Substitutions in a minibinder against a bacterial PBS lyase

The target is a bacterial PBS lyase, or possibly one domain of it, with this sequence: MLEKEQAELVAVIADFLEMGHVENIMAMFKQDPALYALSGELLRDERFMVRMGMAVLFEEMMAIRPQEVPLAIPALLPLLAEETPWWRGEAVNLLGIIDTPEALAHLKPLADDPEPQIREMVADILAVS

Its site is mostly helical, and is met by an 84-residue minibinder that starts as: MTEIEEKEEEIKKRLKKSALRFGFMFSQLVDFYRENIEKGNIDKIILAYEIFYEQLEKNREKIGDDKIIELVKKIIDILEEMAQ

Folding the sequences together gives this model.
């Protein structure tokens, strides 16, 4: 029951993000910060518009609720181990937005990532921080 | 460091991080464009551009990065090519 309800919620959120309705999702996350746990599943969406919507969501939420956004960190960590560089880059991007000591500590191993774009992102994030 | 110098350093760090994240998103936007132009999904391309451009504009005054200006030029070039 909870897994089915969660899957339906993820699908609704992803559909809204694909349509560019980030403000609706911001309102949801403000009311229920536990939704940050869905971030990994949302970032795995094959639709670029959903993943871009997640990046926009995190940027906007850091401006208004910065202390809650780090709740997403555990959900992002599995993506750092993905074979596909795009998935690793999505997680690196969001962890860089979060910018807490915990988020940055998880990026350190990717300074040696086989993908040049990932290495560049991580190195610059860590050097600036 | 003075309080002013400390604020300037923090602003520079934020500008750099924003530019790199927008560069990452742009590289994925180019791939999205290629996939959807071949399929004729023009409405999706326009929506993606609008969302991305709104985020660039929202962050432009904070960032002031030559990299972001280059990204805007490249987006415009892509859209002009589509119009032909």

On the target, Phe48, Met49, Met52 and Val56 form a hydrophobic patch bordered by Glu59 and Glu60. The site continues across Trp86, Gly89, Glu90, Asn93 and Ile97 to Glu120, Met121 and Asp124. All structures and changes in binding described here are predictions, not measurements.

The first design, L29I+Q55H, is a poorer predicted binder than the start. Originally, binder Leu29 rests against target Phe48, while binder Gln55 meets target Val56 and hydrogen-bonds to Glu60. The variant cannot be placed reliably, so its own contacts are unknown.

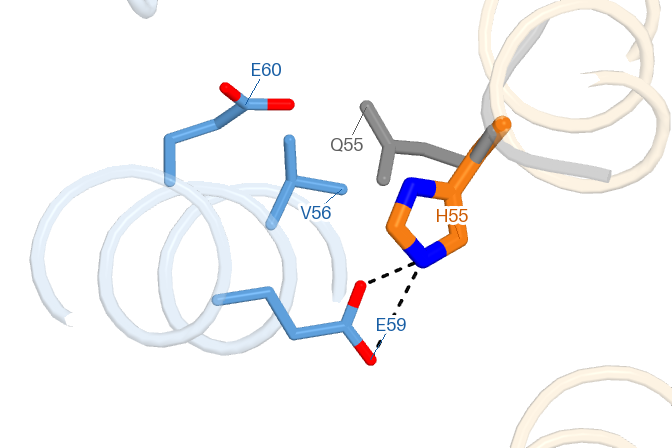
Q55H beside target Val56, Glu59 and Glu60, with the old side chain gray, the new one orange and target residues blue. Here and below, any dashes link polar atoms that lie close in one sampled model; the text follows the consensus of the predictions, so the two can differ.

With R21I+Q28N, predicted affinity decreases. Binder Arg21 makes a salt bridge with target Glu59, and binder Gln28 hydrogen-bonds to target Arg51 and Glu90. The new pose is uncertain, but isoleucine has no charge and asparagine may not reach as far.

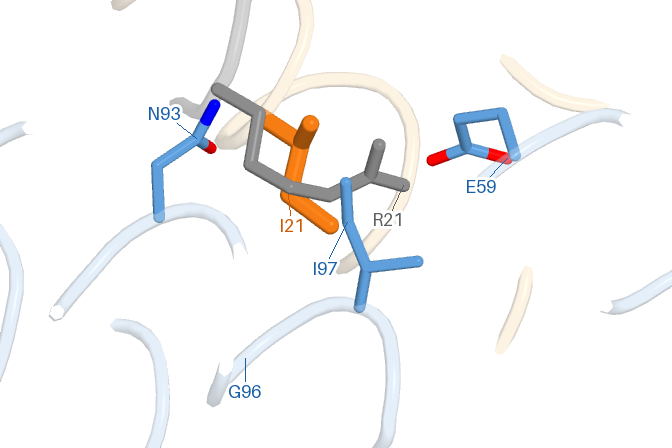
R21I near target Glu59, Asn93 and Ile97.

Q28F+K58A lowers predicted affinity and gives no dependable pose. Phenylalanine cannot supply the side-chain hydrogen bonds of binder Gln28, and alanine cannot replace the salt bridge from binder Lys58 to target Glu60. Either loss could matter.

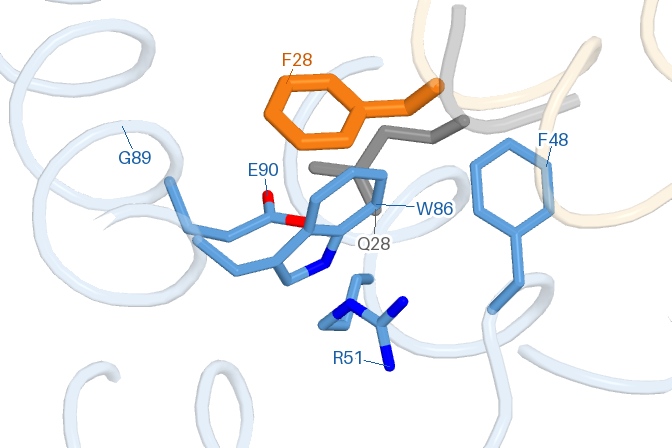
Q28F among target Phe48, Arg51, Trp86 and Glu90.

For S27L+A48Y, predicted affinity falls. Binder Ser27 grazes target Gln117, and binder Ala48 sits against target Met49. Larger side chains may crowd these spots, though the modelled complex is too uncertain to show it.

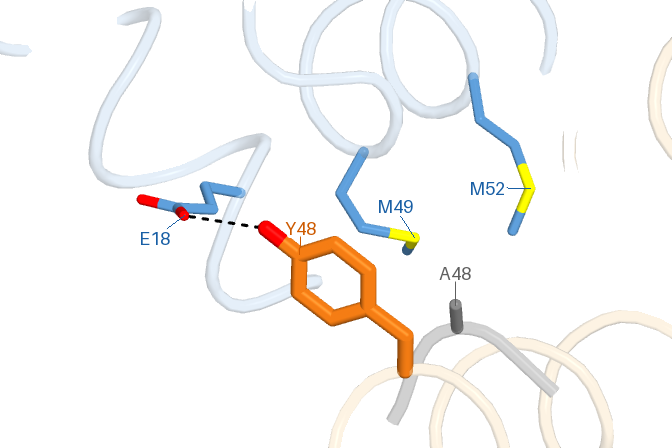
A48Y with target Glu18, Met49 and Met52.

With M25I+Q55M, predicted affinity rises sharply, and this design becomes the running best. In the binder's second helix, Ile25 packs against target Phe48 and Met52, which methionine only brushed. In its third, Met55 gives up the hydrogen bond to target Glu60 and lies lightly along Met52, Ala55, Val56 and Glu59. Binder Asn59 gains a hydrogen bond to target Glu59. A better fit to the hydrophobic patch is plausible, but neither substitution can be credited alone.

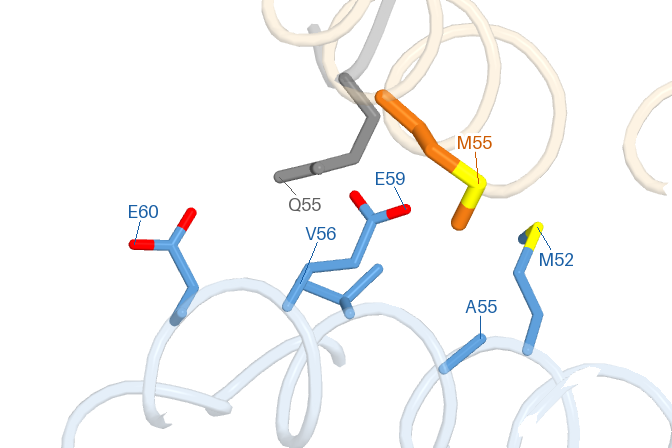
Q55M along target Met52, Ala55, Val56, Glu59 and Glu60.

Adding R21K+F24Y gives a much poorer predicted binder, with an unresolved pose. Lysine keeps the charge of binder Arg21 but may not bond to target Glu59 and Asn93 at once. Binder Phe24 lies against target Gly89, Glu90 and Met121, where an added hydroxyl may lack room.

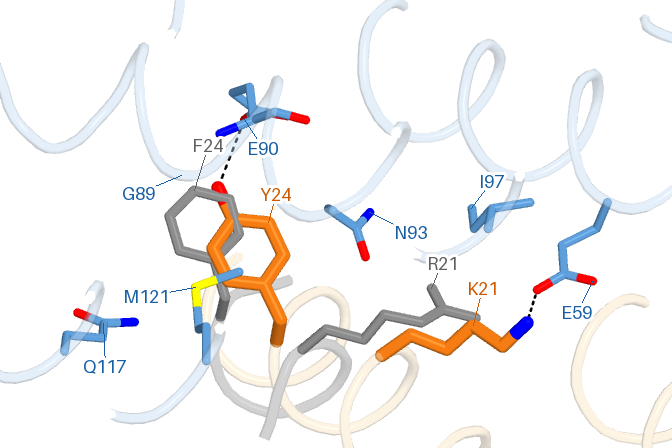
F24Y and R21K with target Glu59, Gly89, Glu90, Asn93 and Met121.

L29I+M55K sends predicted affinity steeply down, and no trustworthy pose emerges. Isoleucine changes the shape facing target Phe48, while lysine brings a charge near target Met52 and Val56, a cost that nearby Glu59 may not offset.

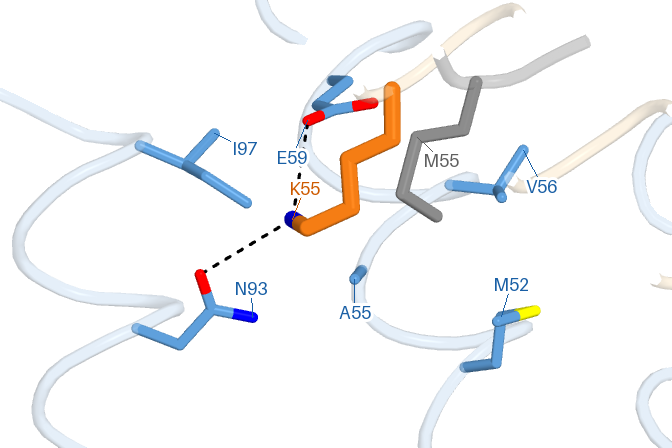
M55K beside target Met52, Ala55, Val56 and Glu59.

A19I+R21W is a far poorer predicted binder. Binder residue 19, in a loop, skims target Asp124 either way. Binder Trp21 still touches target Glu59, Asn93 and Ile97, but arginine's salt bridge and hydrogen bond are gone, as is the bond from binder Asn59. Bulk seems a poor replacement for these polar links.

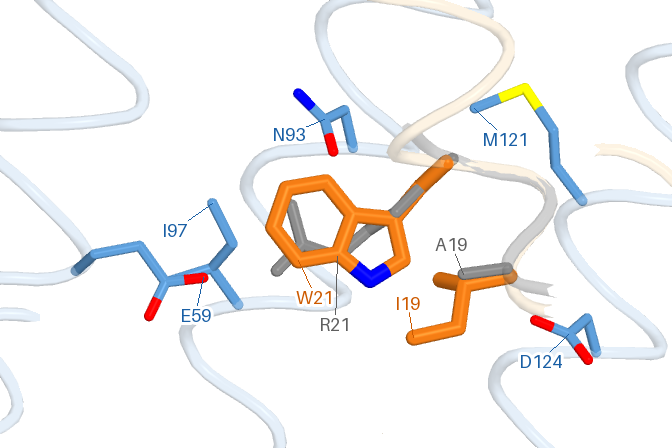
R21W and A19I near target Glu59, Asn93, Ile97 and Asp124.

Under K16I+M55V, predicted affinity decreases greatly. Binder Lys16 only just reaches target Glu120, and binder Met55 also makes light contact. With no reliable pose for the variant, the contacts do not explain so large a loss.

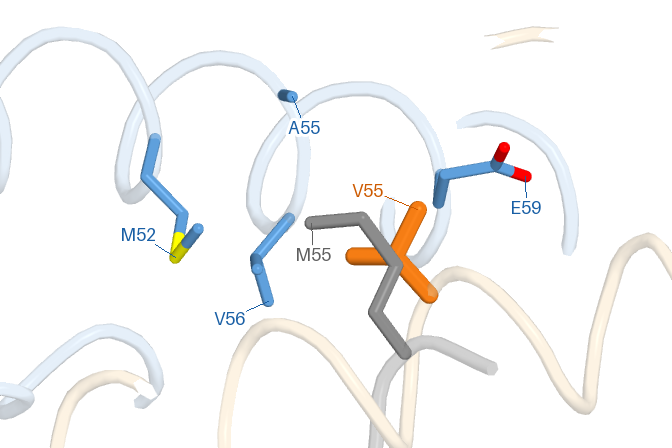
M55V facing target Met52, Ala55, Val56 and Glu59.

F22Y+F24N brings a large fall in predicted affinity and leaves the pose in doubt. Binder Phe22 hardly meets target Glu59, whereas binder Phe24 covers target Gly89, Glu90 and Met121. Small, polar asparagine probably cannot fill that space, though tyrosine may also contribute.

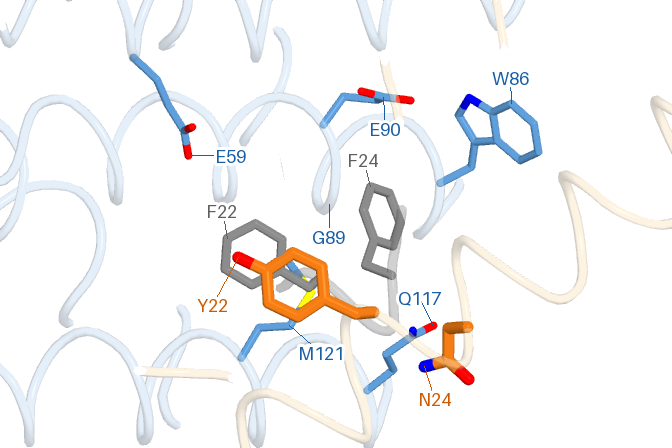
F24N and F22Y, overlaid on the earlier design's pose, with target Glu59, Gly89, Glu90 and Met121.

For L20I+L47A, predicted affinity falls heavily. Binder Leu20 lies across target Glu120, Met121 and Asp124, and binder Leu47 against target Met49. Altered branching and a shortened side chain could loosen both areas, but the variant's placement is uncertain.

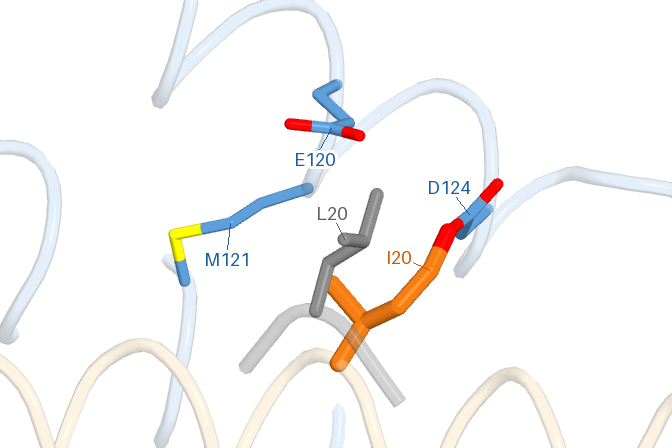
L20I against target Glu120, Met121 and Asp124.

L29Y+L47W makes a much poorer predicted binder. Binder Tyr29 stays on target Phe48, and binder Trp47 adds target Met19 and Gly20 to its Met49 contact. Binder Met55 settles onto target Ala55, but binder Ile25 loses target Met52, suggesting that the rings disturb neighbouring packing.

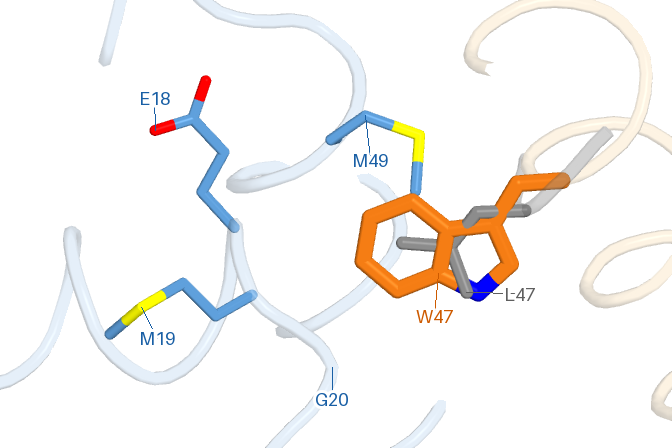
L47W near target Glu18, Met19, Gly20 and Met49.

With L29M+L47F, predicted affinity decreases sharply. Binder Met29 keeps target Phe48, and binder Phe47 reaches target Met19 and Gly20 as well as Met49. These contacts do not account for the decline.

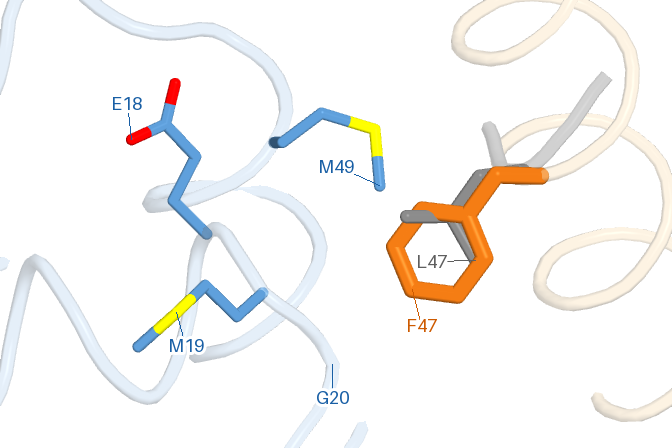
L47F near target Glu18, Met19, Gly20 and Met49.

I37K+M55Q lowers predicted affinity. Binder residue 37 has no stable target contact in either form. Restored binder Gln55 regains target Val56 and Glu60, and other contacts appear, including a salt bridge from binder Lys62 to target Glu59, while binder Asn59 loses its hydrogen bond. Methionine may suit position 55 better, although Lys37 could be affecting the binder's own fold.

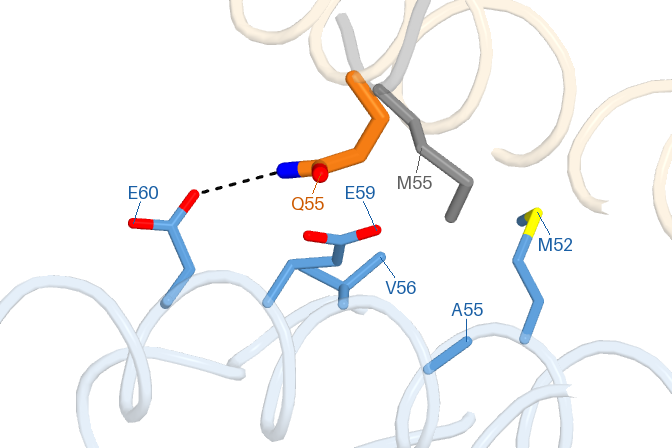
M55Q alongside target Met52, Val56, Glu59 and Glu60.

L29K+F32V is a far poorer predicted binder and cannot be positioned with confidence. Binder Leu29 and Phe32 together cover target Phe48, with the ring also meeting target Met49. A charge and a smaller side chain probably leave this hydrophobic surface poorly shielded.

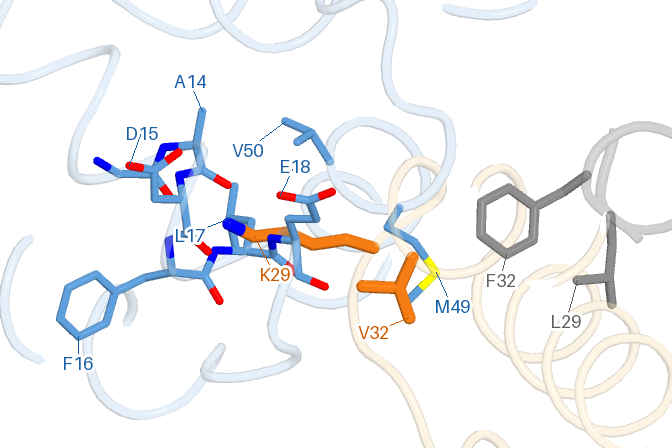
L29K and F32V, overlaid on the earlier design's pose, with target Glu18, Met49 and Val50.

With F22K+F24L, predicted affinity falls steeply and the pose is unclear. Leucine keeps binder position 24 hydrophobic, so the surface at target Gly89 may need a flat ring. Losing binder Phe22 is another possible cause.

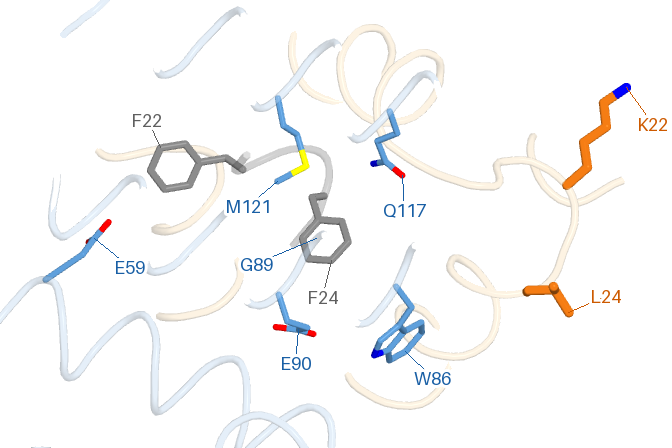
F24L and F22K, overlaid on the earlier design's pose, with target Glu59, Gly89, Glu90 and Met121.

With E8Q+L20Q, predicted affinity increases greatly, making this the running best. Binder residue 8, in the first helix, has no lasting target contact before or after. Binder Gln20 keeps leucine's packing against target Glu120, Met121 and Asp124 and adds a backbone hydrogen bond with Asp124. A polar amide plausibly suits this acidic stretch, though the effect of E8Q cannot be separated.

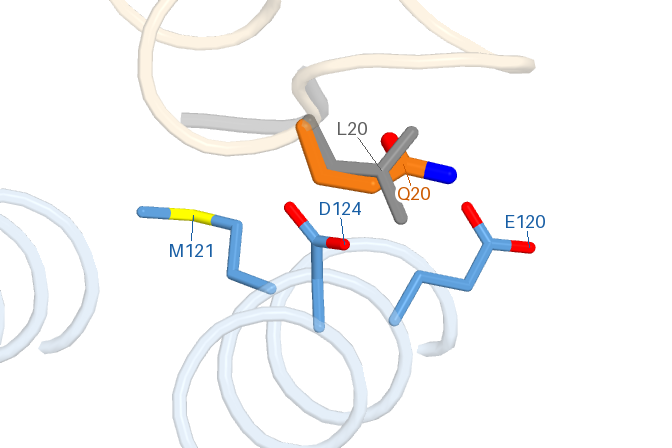
L20Q against target Glu120, Met121 and Asp124.

Q20A+M55S gives a much poorer predicted binder. Binder Ala20 retains the packing but not the hydrogen bond, and binder Ser55 no longer holds contact with the target. Gains elsewhere, including a salt bridge from binder Lys17 to target Asp99, apparently do not compensate.

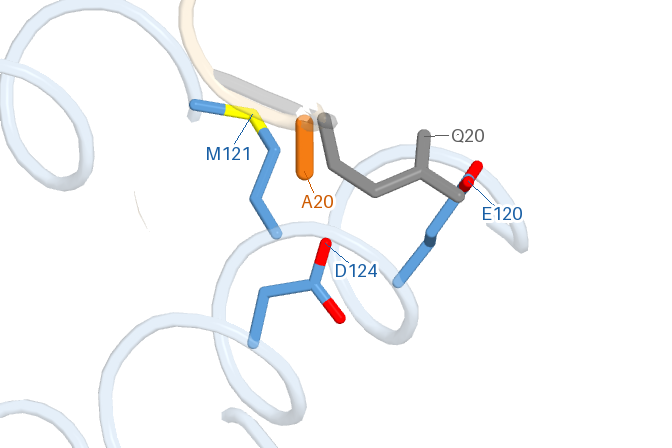
Q20A against target Glu120, Met121 and Asp124.

The best design overall carries E8Q+L20Q+M25I+Q55M and is a far better predicted binder than the start, with a confidently modelled interface. Its sequence is: MTEIEEKQEEIKKRLKKSAQRFGFIFSQLVDFYRENIEKGNIDKIILAYEIFYEMLEKNREKIGDDKIIELVKKIIDILEEMAQ

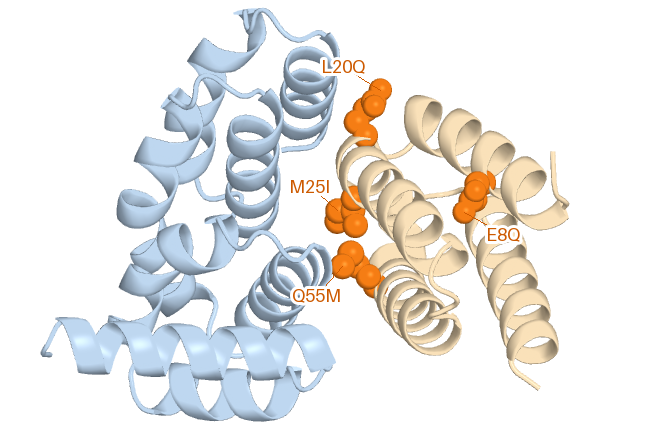
The whole final complex, with the target pale blue, the binder pale orange and side chains that differ from the start as orange spheres.

The predictions favor an interface carried by the binder's second and third helices. Binder Ile25, Leu29, Phe32, Leu47, Ala48 and Ile51 give nonpolar cover to target Phe48, Met49 and Met52, with methionine preferred at binder position 55 despite its light contact. Binder position 24 appears to need a plain phenyl ring over target Gly89. The target's acidic residues are best met by polar partners, pairing binder Gln20 with target Asp124, Arg21 and Asn59 with Glu59, Gln28 with Glu90, and Lys58 with Glu60.

In the binder, the predictions disfavor large rings at positions 28, 47 and 48, lysine at 29 or 55, shorter side chains at 32, 47 or 55, and every tested replacement of Arg21, Phe24 or Leu29. Because all substitutions come in pairs, each preference at a single position remains an inference.